# Substitutions in a minibinder against a Capnocytophaga hemagglutinin

The target was a hemagglutinin from Capnocytophaga, possibly a single domain of it. Its site was largely helical, with aromatic and aliphatic side chains among many basic ones.

Target sequence: MAKQMTFKQEHYTAVADFIAVSFERDLSDFSQTFKTMNDSYLEKFKQAIETAKNSVSATELRMQQKETTKNLYEKAKELSNIVLLLKKYAKRANVDVSMLQETANQLRAKNVETPIKTLRDALPYLTSAANKMEDMPDNFLDKILPLITSLENLNTEQNRLMNEGKKISNERKPIYKNLYKYISEIADAGKIIYKDSYKKSEYTISKILARVQSKVKDLKEKE

Starting minibinder, 65 residues: SRKRREKFAEFLKEFLKVFQQFVEDFKEVNSDDGDPDDDDEEIFELFLELFADELEDALEEFLEQ

Predicted structure:
């Protein structure tokens, strides 16, 4: 279920939406106390909200990152198990595979680049020694190269998704900070202006977020 | 005074309930890796600033007079 991946944007823009309704209704009170909180300020706040809502969603990218990472580690574990079994065949046959001493542990520790290179470099030697490993099935070594290739592709995809994620994050950070500035300033001002009024709760962040949390719960129950 | 203590206590009770739900929602999104995404962490930190400001304001009101 992907609902949690969009949760943080929905919380942020939903809080802003509630404040915008209250702030627009109460604008004259704000501008009388804080001269710069006028029609121009309101329009900039609305633009900040719209910019945040239109920013590139990271939800699908984050899901792709998690799936690629999961697949990468599953394949690394599979190759680690093959290396462990290979070391047993070699030990029973007195074939030296000390070059693979750390390989299975590296794969289980989610390090794929070094052990892939080690195994690829070792394949000619292992192939030439295969006849000595009498317990090893005839096609056992044939499993290694396809797994190495699969790990290389998954590692490349993981790196591509990471770079794309960094680009999106860098573009969205100033957008979040700009919207935060408006939310914070308006909430502070509203709590001052309406300190003895029922309207204070419309500018109290915890009460606004409670309304957002209740609305999200109601939508989930409808579906 | 007694009235001020009761007002502050009621605020804290509601505040902590909302804050706990927010923290649980953040943890659910990042559960298996333990490493939040930069975007997740940024939004979480900005909300923490809002919560901290609100708590500070409530404390200042409680300590006045």
């Amino acid at each position: 279920m992907a609902k949690q991946m969009t949760f943080k944007q929905e919380h942020y823009t939903a809080v802003a939406d509630f404040i915008a309704v209250s702030f627009e209704r109460d604008l004259s009170d704000f501008s009388q106390t804080f001269k710069t909180m006028n029609d121009s300020y309101l329009e900039k706040f609305k633009q900040a909200i719209e910019t945040a809502k239109n920013s590139v969603s990271a939800t699908e990218l984050r899901m792709q990152q998690k799936e690629t990472t999961k697949n990468l580690y599953e394949k690394a574990k599979e190759l680690s198990n093959i290396v462990l079994l290979l070391k047993k065949y070699a030990k029973r046959a007195n074939v030296d595979v000390s070059m693979l001493q750390e390989t299975a542990n590296q794969l289980r520790a989610k390090n794929v680049e070094t052990p892939i290179k080690t195994l690829r470099d070792a394949l000619p030697y292992l192939t030439s020694a295969a006849n000595k490993m009498e317990d090893m099935p005839d096609n056992f070594l044939d499993k290694i190269l396809p797994l190495i290739t699969s790990l290389e592709n998954l590692n490349t995809e993981q790196n591509r998704l990471m770079n794309e994620g960094k680009k999106i994050s860098n573009e969205r950070k100033p957008i979040y900070k700009n919207l935060y500035k408006y939310i914070s300033e308006i909430a502070d001002a509203g709590k001052i202006i309406y300190k003895d009024s029922y309207k204070k709760s419309e500018y109290t962040i915890s009460k606004i977020l409670a309304r957002v949390q209740s609305k999200v719960k109601d939508l989930k129950e409808k579906e | 005074s007694r009235k001020r203590r009761e007002k502050f206590a009621e605020f804290l009770k509601e505040f902590l309930k909302v804050f706990q739900q927010f923290v649980e929602d953040f943890k659910e999104v990042n559960s298996d890796d333990g490493d939040p995404d930069d975007d997740d962490e940024e939004i979480f930190e900005l909300f923490l600033e809002l919560f901290a400001d609100e708590l500070e304001d409530a404390l200042e009101e409680f300590l006045e007079q």

The binder's first helix lay against target F7, L209, A210 and Q213, and its second against target Y12, Y176, Y180 and T204 to S206. All structures and binding outcomes reported here were computed, not measured. Each trial modified the parent sequence, meaning the best design up to that point.

## Trial 1: F to L at position 47

Binder F47 rested on target Y12. The leucine variant was predicted to associate less readily than the parent sequence and had no reliable pose. With these neighbouring residues, leucine may have been too small to replace the ring.

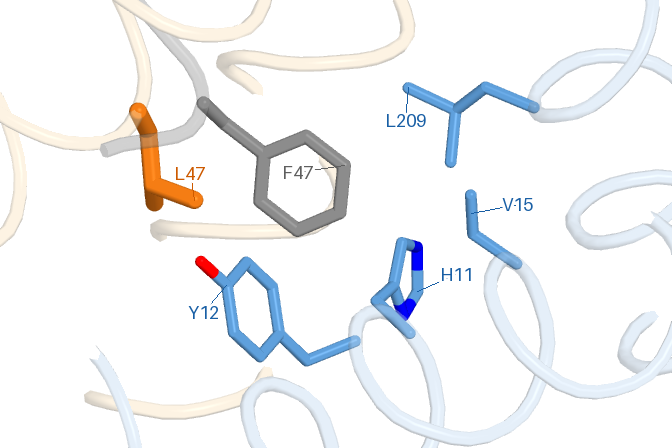
F to L at position 47, overlaid on the parent pose near target H11, Y12, V15 and L209, with the old side chain gray, the new one orange and target residues blue. In every panel, a dashed line is a polar contact in that particular model; a bond that most other predictions lack is treated as absent in the text.

## Trial 2: F to L at position 22

Binder F22, in the first helix, contacted target L209. All told, the leucine variant was predicted to bind more strongly, and it became the parent sequence. L22 kept that contact, while binder L46 gained target K177 and binder L50 lost target I205. The smaller side chain may have let the helices settle differently.

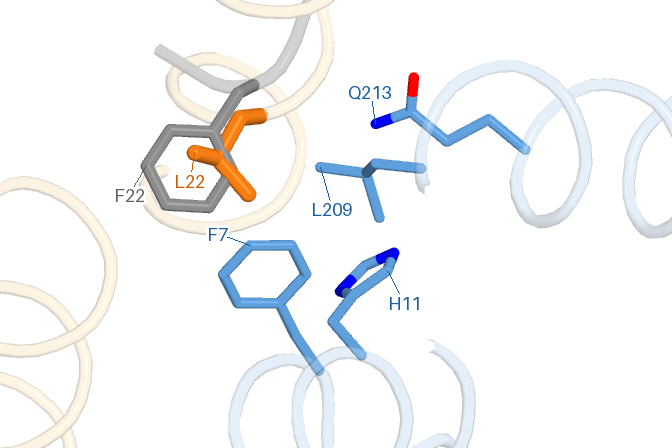
F to L at position 22, with target F7, H11, L209 and Q213.

## Trial 3: V to I at position 18, E to D at 49, L to M at 50, E to Q at 54

Binder V18 touched target S206, L209 and A210, and binder L50 touched target Y180, I183 and S184. Binder E54 hydrogen-bonded to target S206, while binder E49 had no steady partner. The predicted advantage went to the parent sequence by a wide margin. The variant could not be placed confidently. Losing the carboxylate at 54 may have weakened its hydrogen bonds, although no substitution was isolated.

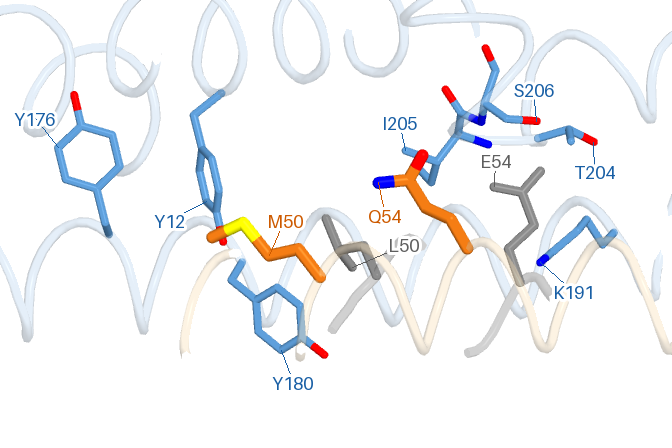
E to Q at position 54 and L to M at 50, overlaid on the parent pose near target Y180, I205 and S206.

## Trial 4: F to W at position 44, F to V at 47, E to W at 49, E to Q at 61

Binder F44 grazed target K8, and binder F47 lay against target H11, Y12, V15 and L209. Binder E61 paired with target K200, and binder E49 lacked a lasting contact. The net result was much poorer predicted binding, with no dependable pose. Lost packing, added bulk or the removed salt bridge could each have contributed.

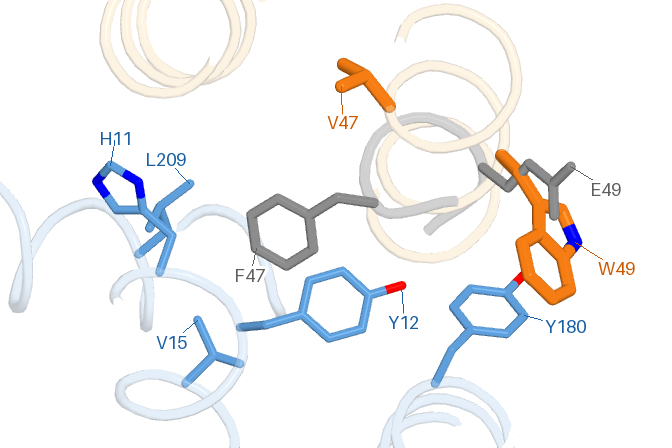
F to V at position 47 and E to W at 49, overlaid on the parent pose near target H11, Y12, Y180 and L209.

## Trial 5: L to I at position 22

Binder L22 sat against target L209. With isoleucine, the binder's modelled hold was far weaker and its placement uncertain. Since both phenylalanine and leucine had been accommodated, branching next to the backbone probably fitted this helical position badly.

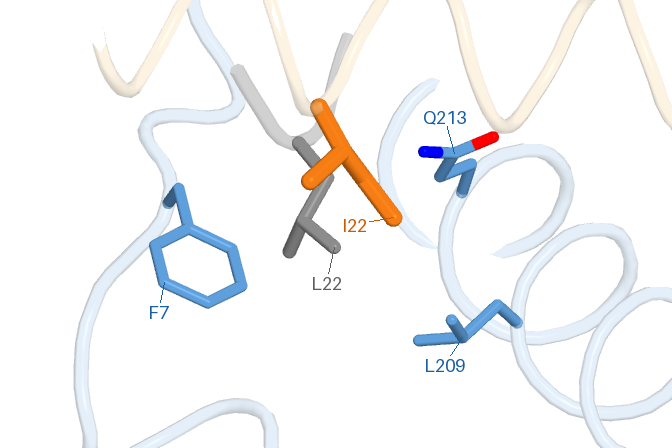
L to I at position 22, with target F7, L209 and Q213.

## Trial 6: A to E at position 58

Binder A58, in the second helix, made no consistent target contact. The glutamate variant was predicted to associate about as readily as the parent sequence, which was retained. E58 brushed target K200, and binder V18 and D25 gained hydrogen bonds to target Q213 and H11, respectively. These polar contacts may have offered little over contact with water.

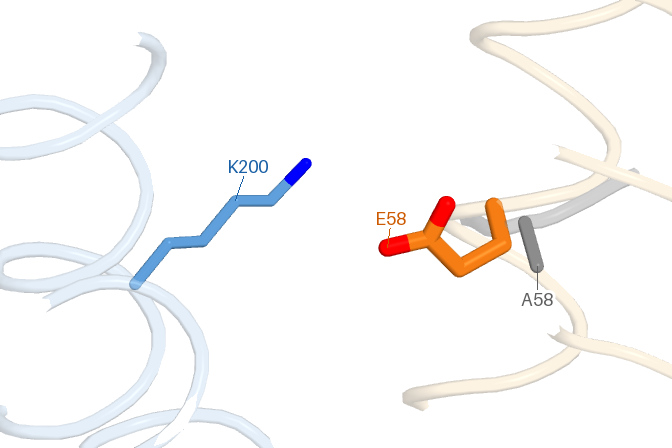
A to E at position 58, with target K200.

## Trial 7: F to M at position 15, D to Y at 39, L to V at 50, E to D at 61

Binder F15 skimmed target S206, and binder L50 met target Y180, I183 and S184. Binder D39 and E61 formed salt bridges with target R172 and K200, respectively. Overall, the variant was predicted to bind far more weakly, and no clear pose emerged. Disrupted charge pairs or valine's shorter reach were plausible but inseparable causes.

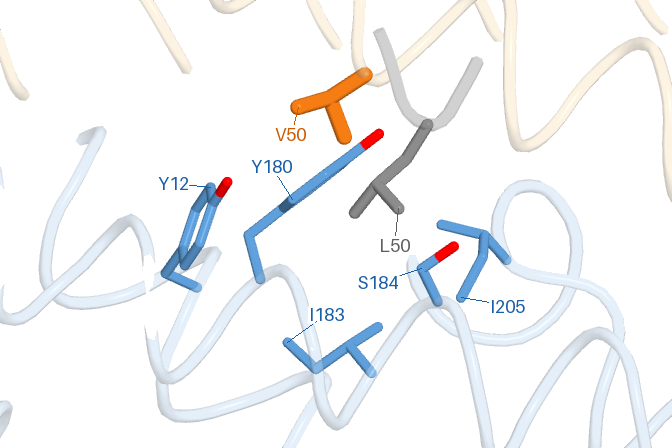
L to V at position 50, overlaid on the parent pose near target Y180, I183, S184 and I205.

## Trial 8: I to A at position 43

Binder I43 leaned on target Y176. Against the alanine variant, the parent sequence had a large predicted advantage. The variant lacked a reliable pose, perhaps because alanine alone removed nonpolar contact without compensation.

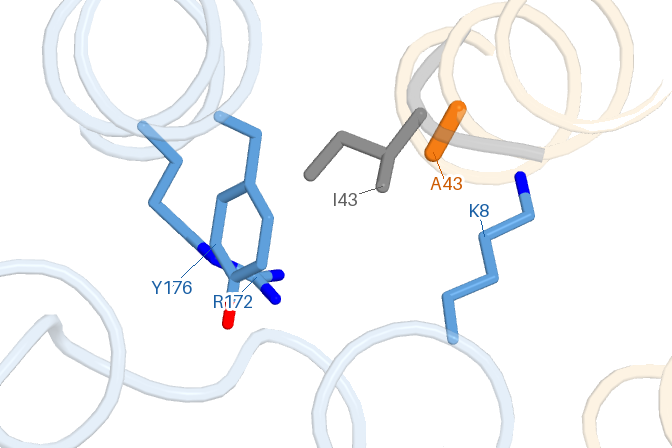
I to A at position 43, overlaid on the parent pose near target K8, R172 and Y176.

## Trial 9: D to P at position 38

Binder D38, at the start of the second helix, lightly touched target R62. Proline gave much poorer predicted binding and left the placement unresolved. So faint a contact hardly explained the loss; a stiffer backbone may have conflicted with the packing of this parent sequence.

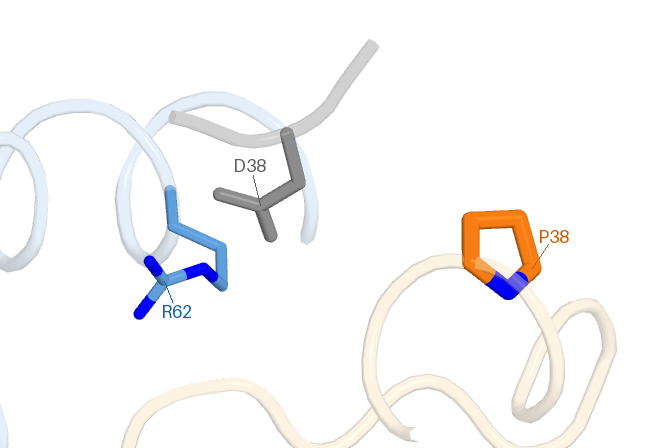
D to P at position 38, overlaid on the parent pose near target R62.

## Trial 10: L to I at position 46

Binder L46 contacted target K177. In the isoleucine variant, the binder's computed hold was far weaker, with no trustworthy pose. As the two residues are equal in size, shape or isoleucine's lower helix propensity was the likelier cause.

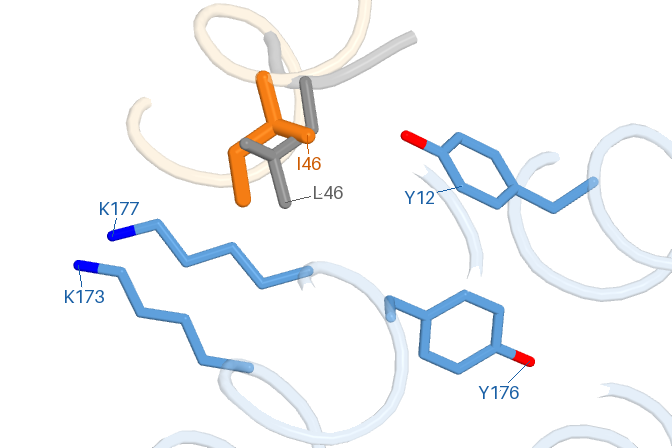
L to I at position 46, overlaid on the parent pose near target Y12, K173, Y176 and K177.

## Trial 11: D to P at position 38, I to A at 43, F to L at 47, A to E at 58

Binder D38 grazed target R62, binder I43 met target Y176, and binder F47 touched target H11, Y12, V15 and L209. Binder A58 had no steady partner. The variant was predicted to associate far more readily and became the parent sequence.

P38 now contacted target S169, A43 lay against target K8 and Y12, and L47 met target F7, H11 and Y12. E58 had no lasting contact. Binder E14 and E28 gained salt bridges to target K207 and K220, respectively, while some packing was lost, including that of binder D25 on target F7.

Singly, three of these substitutions had lowered predicted binding and the one at 58 had been neutral. Together, the smaller side chains and altered helix start may have allowed a seating that none could reach alone.

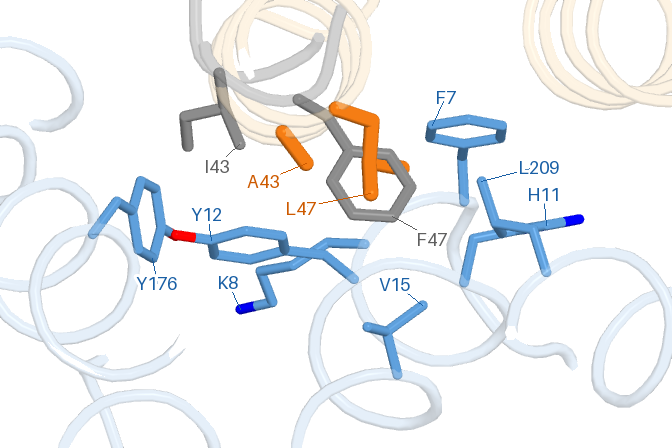
F to L at position 47 and I to A at 43, with target F7, K8, H11, Y12 and Y176.

## Trial 12: F to Y at position 11, F to K at 15, L to R at 47, E to S at 54

Binder F11 and F15 skimmed target S206, and binder L47 touched target F7, H11 and Y12. Binder E54 hydrogen-bonded to the backbone of target I205 and S206. All told, the variant was predicted to bind far more weakly, and its position was uncertain. Burying arginine or shortening the hydrogen-bonding side chain might have been responsible, though neither was tested alone.

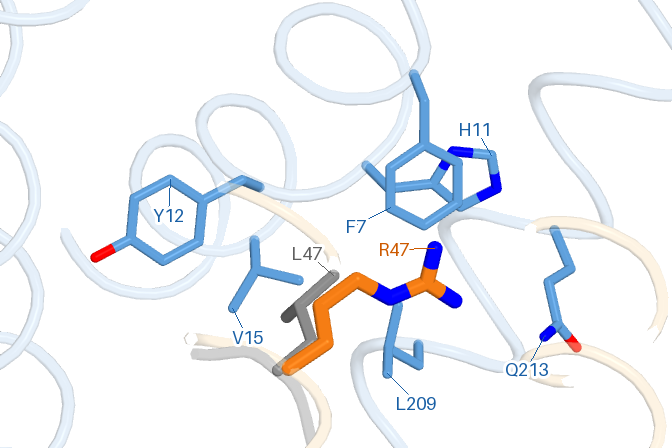
L to R at position 47, overlaid on the parent pose near target F7, H11, Y12 and L209.

## Trial 13: D to F at position 35

Binder D35, in the loop between the helices, had no regular target contact. The prediction strongly favored the parent sequence over the phenylalanine variant, which had no dependable pose. Contacts did not explain this, although aspartate may have supported the loop's shape.

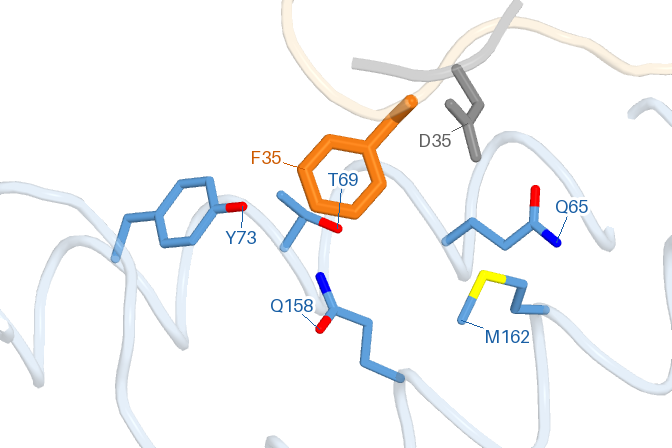
D to F at position 35, overlaid on the parent pose near target Q65, T69, Y73, Q158 and M162.

## Trial 14: F to L at position 26, D to Y at 40, L to Y at 47, L to R at 50

Binder F26, D40 and L47 all touched target F7, with D40 hydrogen-bonding to the backbone of target F7 and K8. Binder L50 lay among target Y180, I183, S184 and I205. The outcome was much poorer predicted binding, without a clear pose. The substitutions may have disturbed both nonpolar patches at once.

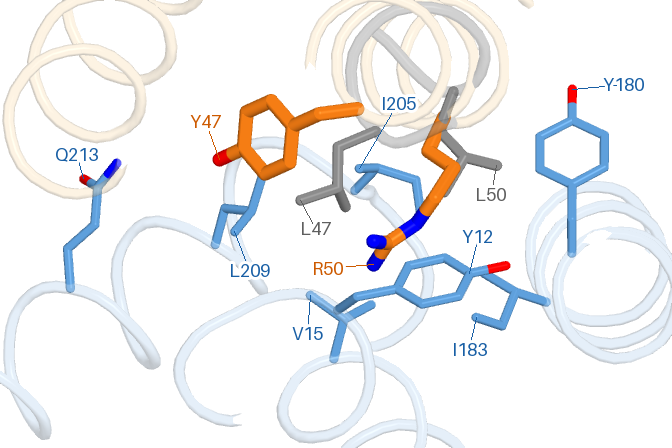
L to R at position 50 and L to Y at 47, overlaid on the parent pose near target Y12, Y180, I183 and I205.

## Trial 15: F to L at position 51

Binder F51 rested on target I205, S206 and L209. With leucine, the binder's predicted hold was stronger, and this variant became the parent sequence. L51 kept the same partners, so the contacts did not explain the gain; it may simply have fitted them more comfortably.

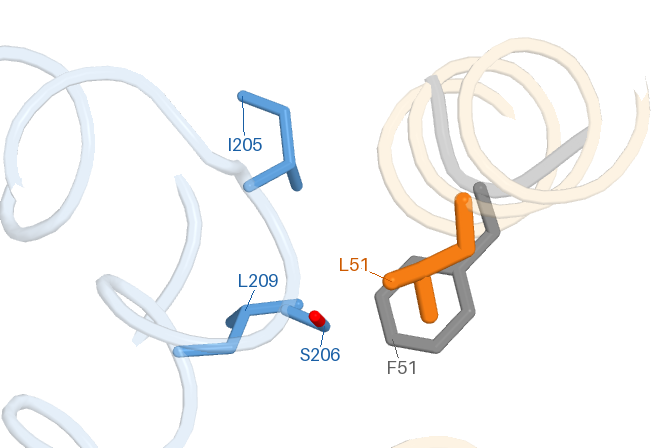
F to L at position 51, with target I205, S206 and L209.

## Trial 16: D to T at position 40, L to Q at 46, E to D at 49, L to R at 50

Binder D40 hydrogen-bonded to the backbone of target F7 and K8. Binder L46, E49 and L50 surrounded target Y180, with L46 also reaching target Y12 and Y176. The variant was predicted to associate far less readily than the parent sequence and could not be placed reliably. Polar replacements for the leucines probably suited this aromatic surface poorly, although the other substitutions may have contributed.

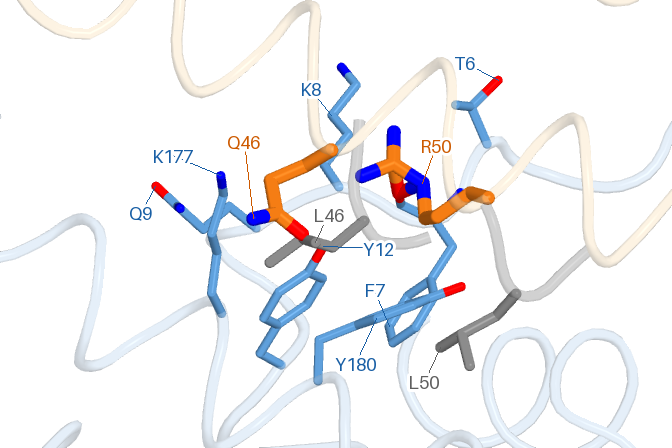
L to R at position 50 and L to Q at 46, with target F7, K8, Y12, K177 and Y180.

## The final design and what the predictions favored

The best design came from trial 15 and was predicted to bind far better than the start, with a confidently modelled interface. It carried F to L at positions 22, 47 and 51, D to P at 38, I to A at 43 and A to E at 58.

Final sequence: SRKRREKFAEFLKEFLKVFQQLVEDFKEVNSDDGDPDPDDEEAFELLLELLADELEDELEEFLEQ

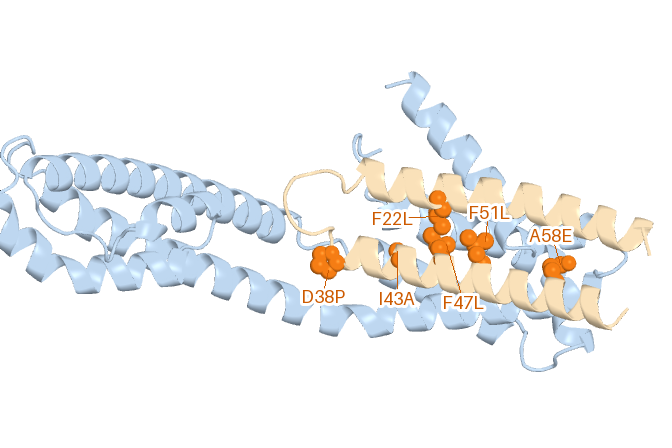
The final complex, with the target pale blue, the binder pale orange and side chains that differ from the start as orange spheres.

The predictions favored a nonpolar binder face built largely from leucine. Binder L22 and L47 covered target F7, H11 and L209, binder L46 and L50 met the patch around target Y180, and binder V18 and L51 lay against target S206 and L209. Binder P38, A43 and L47 were favored only when introduced together, alongside E58.

Acidic residues bordered this face. Binder D40 and E54 hydrogen-bonded to the target backbone, while binder E28, D32, D39 and D57 paired with target K220, K66, R172 and K191, respectively. None was substituted alone, so their value was inferred mainly from contacts.

The predictions argued against isoleucine at binder positions 22 and 46, phenylalanine at loop position 35 and, from combined substitutions only, polar or charged residues at 46, 47 and 50. They favored keeping the acidic border and adjusting the nonpolar positions with their neighbours in mind.